The target is a halocyanin domain-containing protein from Halobacteria, related to the small blue copper proteins that carry electrons. Its site consists mostly of loops, mixing nonpolar patches with serines and charged side chains.

Target sequence: MTEKATNYSRRTVVRTVGTMAATVGLAGCIGGTGTNGGGTKDPDESYVEDEPDYGGWFEGANNYNGTVDRREQDEVTVQVGAGSRGMAFAPASVMVSSGTTIVWEWTGRGSSHNVAARGGTFKSEFTGSEGHTFEYTLENSGIYKYVCEPHESSGMKGAVVVDESE

The starting design is a 64-residue minibinder with two helices: SRRRRFNDADLIERMFMEEFRDMQRFFRRLLRENGGDPKQIELIRKDMRDTLEEYREFRREQQQ

Co-folded model of the target and the binder:
């Protein structure tokens, strides 16, 4: 339900985003070397050991702290509208095996979003509906960078890495 | 920026301006693509209005 006694108004998002944007902005200026997203890895997550080279793609990105390893799964869910500001993909980057279906699932937070791949490999509709899903199955190895188009400068970026498979 | 002008208000203002620019660019793209999907146009217009209202609230808070 849209108003569950929690203040999900854009005013709440603004205060949170403002704080995070200030941090992200400084990290972007300072921390090209500070880490993936300048933050701390989640000790309960499984990260790839050999981090892919994204060529600076995740500079300024929300929620990037490394590439999450999901190669053991046939279907992987990525939240659209994650984080306290709703301006993130969660996980921001994930490594999968060839043939894995990625299910992007909208949280309903952070206004409306889409998922649009650089190069046009996949593109979802633009919506804010909680529980909406967009699915795409990736076969060919490589790095698939994507954004929420109206929120790219706000740090809403992601990637799916399809590991080499014979 | 100017010499010692690091304050949270300036960074937040810049964030709003970048967000507006992204939304305006996306809006123009939607319009060019066969006249745009009316539902998507309405969604982005609502998002822009809501963001503008949040920006106005931010500005009012800076004047205290």

All structures and binding effects here are computed estimates that only experiments could confirm. Each variant is compared with its parent, the best design up to that point, and every swap is in the binder.

## Variant 1

For the E19L, F26W, R29H, E54Y variant, predicted affinity falls steeply. In the parent, Phe26 on helix 1 lies against the target's Phe126, Glu149 and Pro150, and Arg29 forms a salt bridge with Glu149. Glu19 grazes the target, while Glu54 on helix 2 hydrogen-bonds to the target's Arg11 backbone. The variant has no reliable pose, so blame cannot be apportioned.

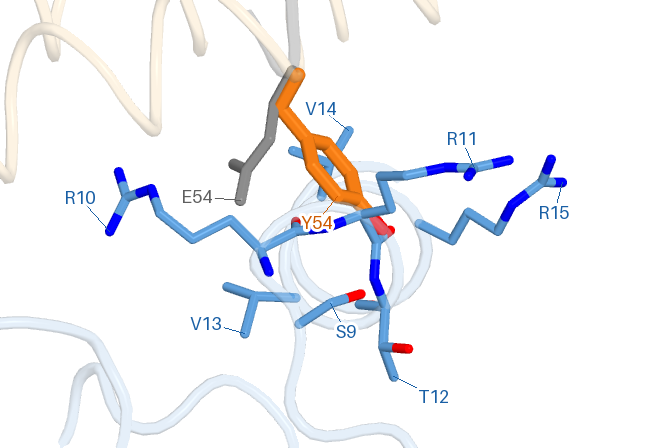
E54Y, overlaid on the parent's pose near target Arg10, Arg11 and Thr12, with the old side chain gray, the new one orange and target residues blue. In every panel, a dashed line is a polar contact in that particular model; the description keeps to bonds found in a majority of the models.

## Variant 2

Taken together, M17V and Q40E are a predicted gain for binding. Position 17 makes no lasting contact either way. On helix 2, Glu40 keeps glutamine's packing against the target's Phe126 and adds a hydrogen bond to its backbone, which may outweigh repulsion from nearby Glu125. As the pose shifts, the binder's Asp47 trades a hydrogen bond to Ser111 for one to Ser112. Neither swap is tested alone, and both carry forward.

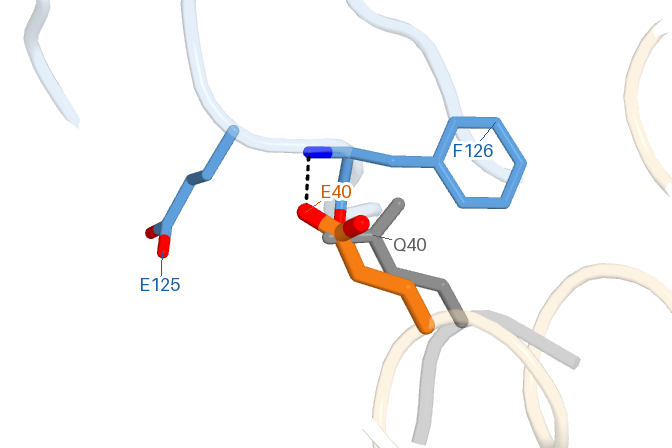
Q40E beside target Glu125 and Phe126.

## Variant 3

If L11I, E19Q, M23R and D50R are applied, binding is expected to stay about flat. In a different pose, Gln19 rests on the target's Ser153 and Ser154. Arg23 hydrogen-bonds to Ser154 and the backbone of Pro150, which methionine only brushed, and Arg50 reaches the backbones of the target's Arg85 and Gly110. Position 11 stays out of contact. New hydrogen bonds may merely repay the cost of displacing water, and the parent stays.

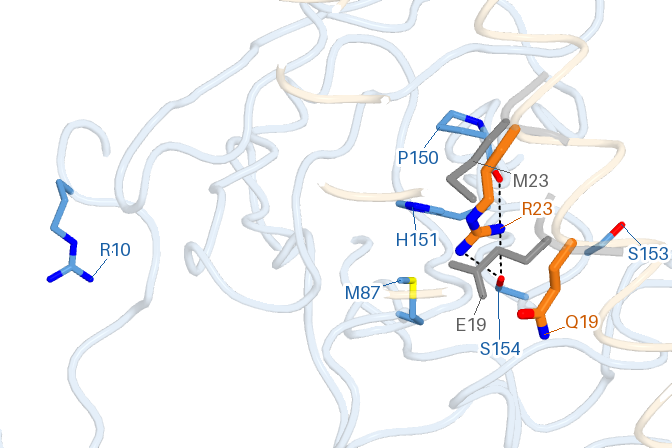
E19Q and M23R near target Pro150, Ser153 and Ser154.

## Variant 4

The predicted affinity with D8S roughly equals the parent's. The pose shifts, but neither aspartate nor serine in this binder loop holds on to the target, so the charge seems dispensable. The swap is not kept.

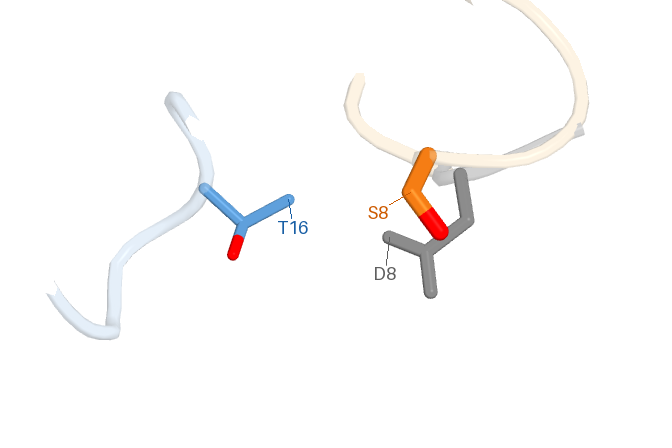
D8S near target Thr16, with the old binder overlaid on the new pose.

## Variant 5

The swaps here are D22R and R29Y, and the predicted outcome is a large loss of affinity. The parent's Asp22 sits against the target's Pro150 and hydrogen-bonds to the Ser153 side chain and the backbones of Glu152 and Ser153. Arginine cannot accept such bonds, and tyrosine cannot replace Arg29's salt bridge. Either could explain why no dependable pose emerges.

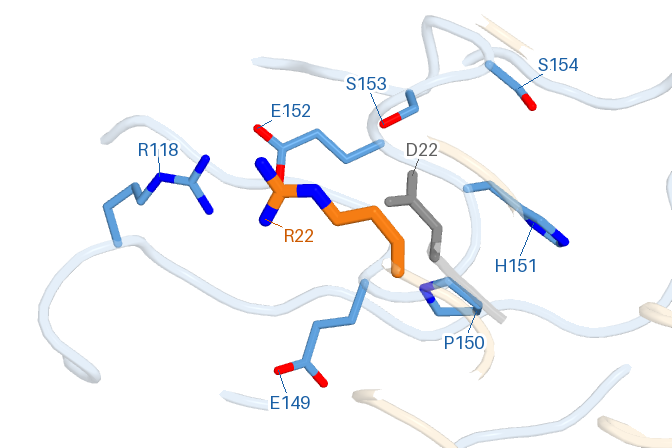
D22R at the target loop from Glu149 to Ser154.

## Variant 6

For the F26M, E40R variant, modelled affinity drops sharply, leaving no trustworthy pose. Both parent residues touch the target's Phe126. Methionine gives up a flat aromatic face, and arginine, though complementary in charge to the target's Glu125, probably cannot reproduce Glu40's backbone hydrogen bond.

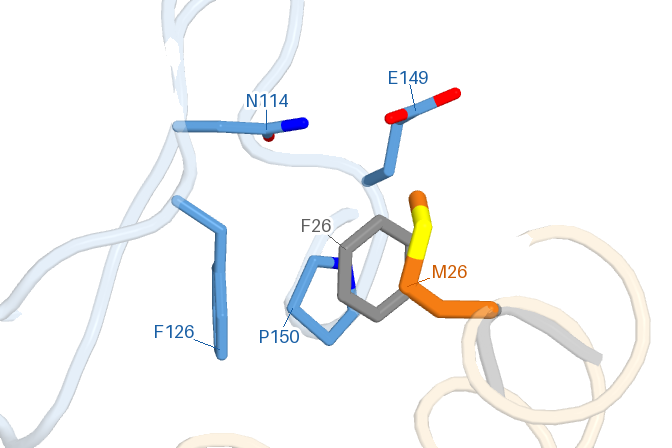
F26M, overlaid on the parent's pose near target Phe126, Glu149 and Pro150.

## Variant 7

As modelled, D22E with R29A is a heavy loss for binding. Glutamate keeps the charge of the binder's Asp22, but its extra carbon may overshoot the target's Ser153 loop. Alanine, meanwhile, removes the salt bridge to Glu149. With no credible pose, the two effects remain entangled.

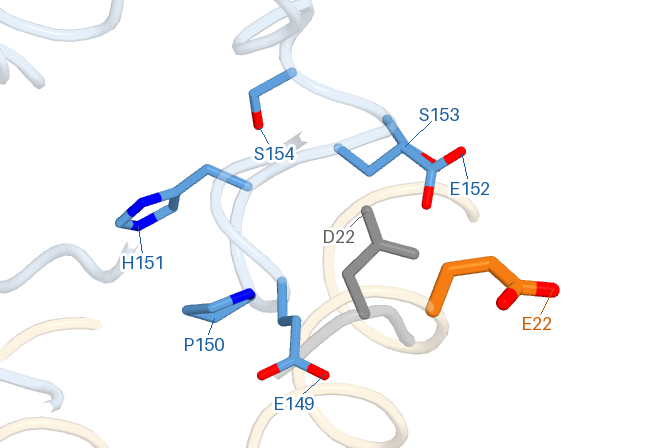
D22E, overlaid on the parent's pose beside target Pro150, Glu152 and Ser153.

## Variant 8

If L11E, E19D, F26W and E57D are introduced, binding is predicted to go far down, and the pose becomes uncertain. The parent's Leu11 and Glu57 make no stable contact, and Glu19 makes very little. Suspicion falls on Trp26, shared with variant 1, whose larger ring may not fit between the target's Phe126 and Pro150.

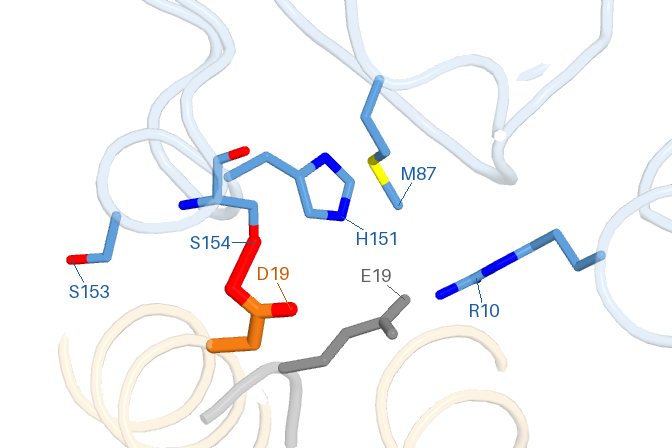
E19D near target Met87, His151, Ser153 and Ser154.

## Variant 9

The computed affinity with F16T trails far behind the parent's, and no convincing pose remains. Phe16 has no persistent target contact, so the contacts do not explain this. Losing a large hydrophobic side chain might unsettle helix 1.

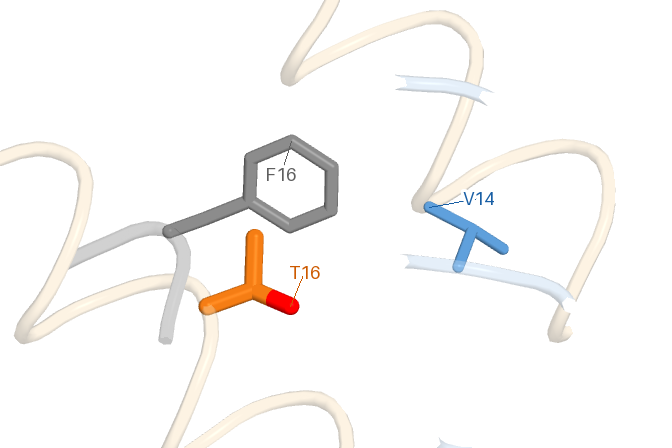
F16T, overlaid on the parent's pose near target Val14.

## Variant 10

The single swap is E19T, with a predicted gain of affinity. Glu19 on helix 1 only skims the target's Met87, Pro150, His151 and Ser154. In a different pose, threonine hydrogen-bonds to both the side chain and backbone of Ser154. A short hydroxyl-bearing residue appears to suit this loop, although the rearrangement may also contribute. This variant becomes the parent.

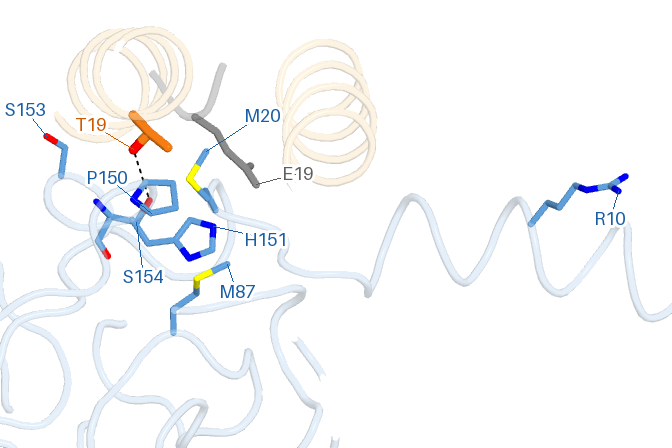
E19T near target Met87, Pro150, His151 and Ser154.

## Variant 11

For the R29K, L43M, D47Y, E54H variant, expected affinity falls a long way. In the parent, Leu43 packs against the target's Ser112 and Phe126, Asp47 hydrogen-bonds to His151, and Glu54 pairs with the target's Arg85. The swaps remove both acids from this stretch of helix 2, reshape its packing and shorten Glu149's partner at position 29. No firm pose survives to show which matters most.

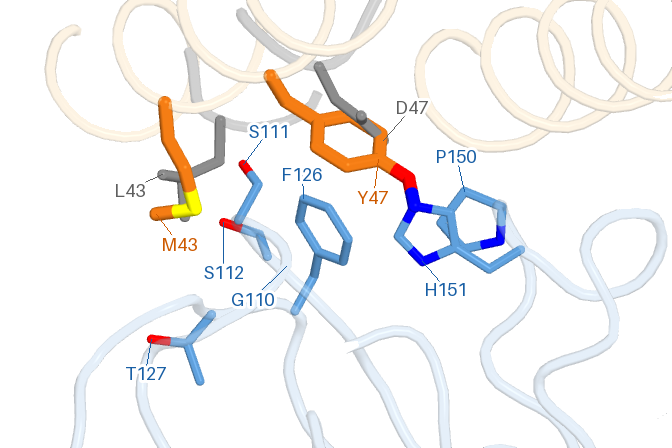
D47Y and L43M near target Ser112, Phe126 and His151.

## Variant 12

By prediction, E18L is a major loss for binding, with no well-defined pose. Glu18 on helix 1 scarcely reaches the target's Ser153, too little contact to explain the result. Leucine may be ill suited to this polar edge.

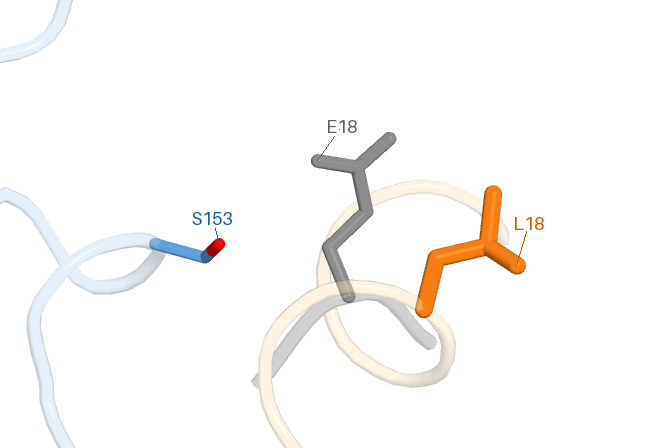
E18L, overlaid on the parent's pose beside target Ser153.

## Variant 13

If M15F is made, binding is expected to go down steeply. The binder's Met15 nestles against the target's Met20 and Ser154, while the variant finds no reliable pose. A flexible chain plausibly adapts to a space that a rigid ring cannot.

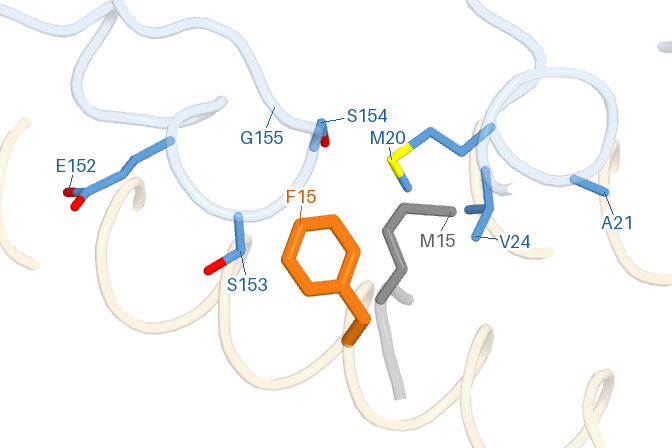
M15F, overlaid on the parent's pose near target Met20 and Ser154.

## Variant 14

The modelled affinity with D22T, M23I, L43F and E54I lies far below the parent's, and the pose is unresolved. The swaps remove the carboxylate that binds the target's Ser153 and the salt bridge to Arg85. They also put a branched side chain at Met23's contact with Pro150 and a bulkier one at Leu43's contact with Phe126. Any of these could be responsible.

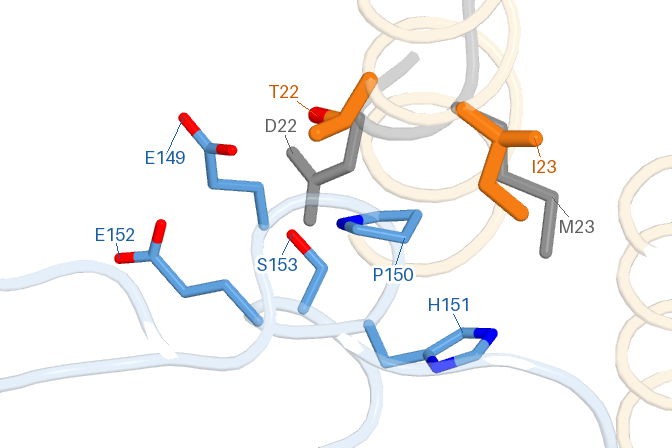
D22T and M23I beside target Pro150 and Ser153.

## Variant 15

This variant combines R3Y and R5P in the N-terminal loop with L11A and I12A in helix 1, and the predicted outcome is a gain of affinity. None of these positions contacts the target steadily before or after, and the shifted pose even costs Glu40 its hold on the target's Phe126. The contacts therefore offer no explanation. All four swaps carry forward.

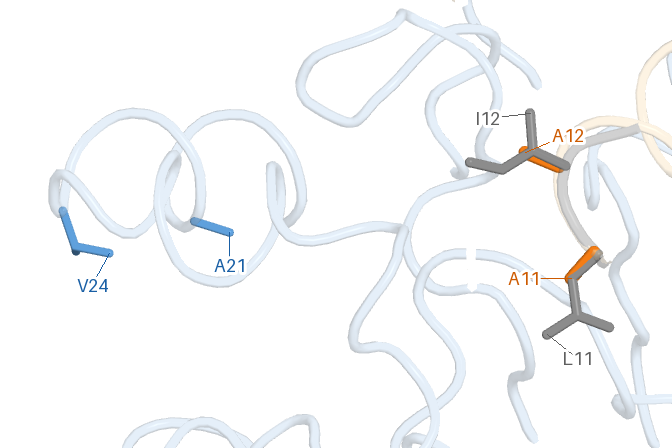
I12A and L11A near target Ala21 and Val24.

## Variant 16

For the R4G variant, predicted affinity rises. The binder's Arg4 has no lasting contact, whereas Gly4 hydrogen-bonds through its backbone to the target's Arg85. Glycine's flexibility and lack of charge may let the loop approach. As the pose shifts, the binder's Arg2 settles on Met87 and Gly110, bonding to the latter's backbone. Thr19 loses its bond to the Ser154 backbone, and Asp47 its packing on Ser111 and His151. The swap is kept.

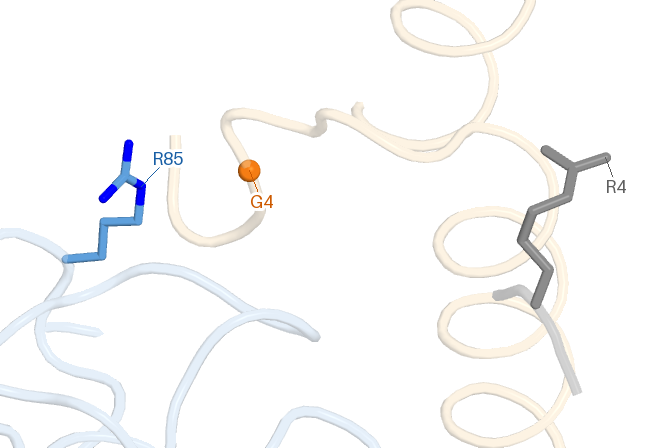
R4G beside target Arg85, with the old binder overlaid on the new pose.

## Variant 17

In combination, Y3A, P5V, M23K and R29H are a large predicted loss for binding. Ala3 lacks the packing that the parent's Tyr3 now makes on the target's Met87 and Ser154, and Val5 loses proline's faint touch on Arg85. The binder's Arg2 also lets go in the shifted pose. His29 hydrogen-bonds to the target's Lys123 but forfeits the Glu149 salt bridge. Lys23 keeps the Pro150 contact and adds a bond to His151, and Asp47 gains one to Ser111, apparently too little compensation. The parent stays.

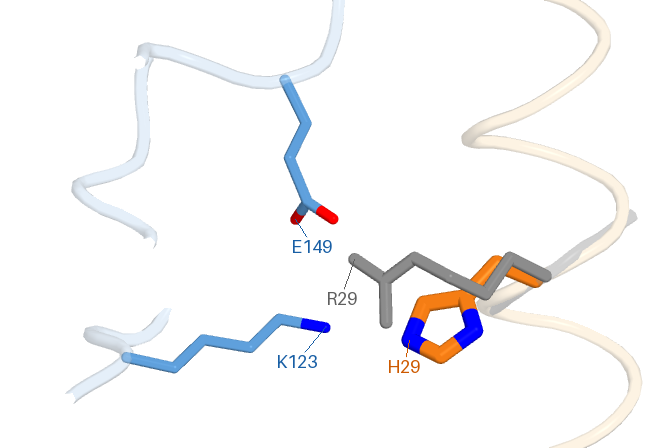
R29H near target Lys123 and Glu149, with the old binder overlaid on the new pose.

## What this target wants

The best design is variant 16, carrying R3Y, R4G, R5P, L11A, I12A, M17V, E19T and Q40E. Its modelled interface is confident, and it is predicted to bind far better than the start.

Its sequence: SRYGPFNDADAAERMFVETFRDMQRFFRRLLRENGGDPKEIELIRKDMRDTLEEYREFRREQQQ

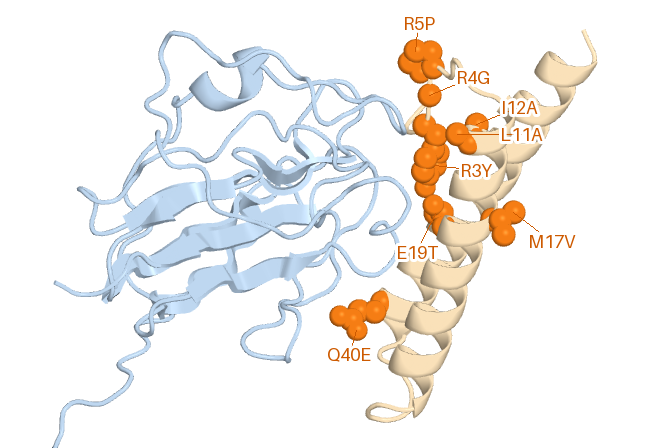
The whole complex, with the target pale blue, the binder pale orange and side chains that differ from the start as orange spheres.

The predictions favor a hydrophobic center, with the binder's Met23, Phe26, Leu43 and Ile44 covering the target's Phe126 and Pro150. Around it, they favor Asp22 bonding to Ser153, Arg29 pairing with Glu149, Glu40 at the Phe126 backbone and Asp47 at His151. Every variant altering position 22, 26 or 29 fares far worse, though always alongside other swaps.

At the N-terminus, they favor glycine at position 4 next to the target's Arg85, with Arg2 and Tyr3 against Met87. Helix 1 does best with flexible methionine at 15 and small, polar threonine at 19, although Thr19's hydrogen bonds do not persist in the best design.

The models argue against a rigid ring at 15, threonine at 16 and leucine at 18, each costly alone. Positions with little target contact are therefore not always free to change, and extra hydrogen bonds do not guarantee tighter predicted binding.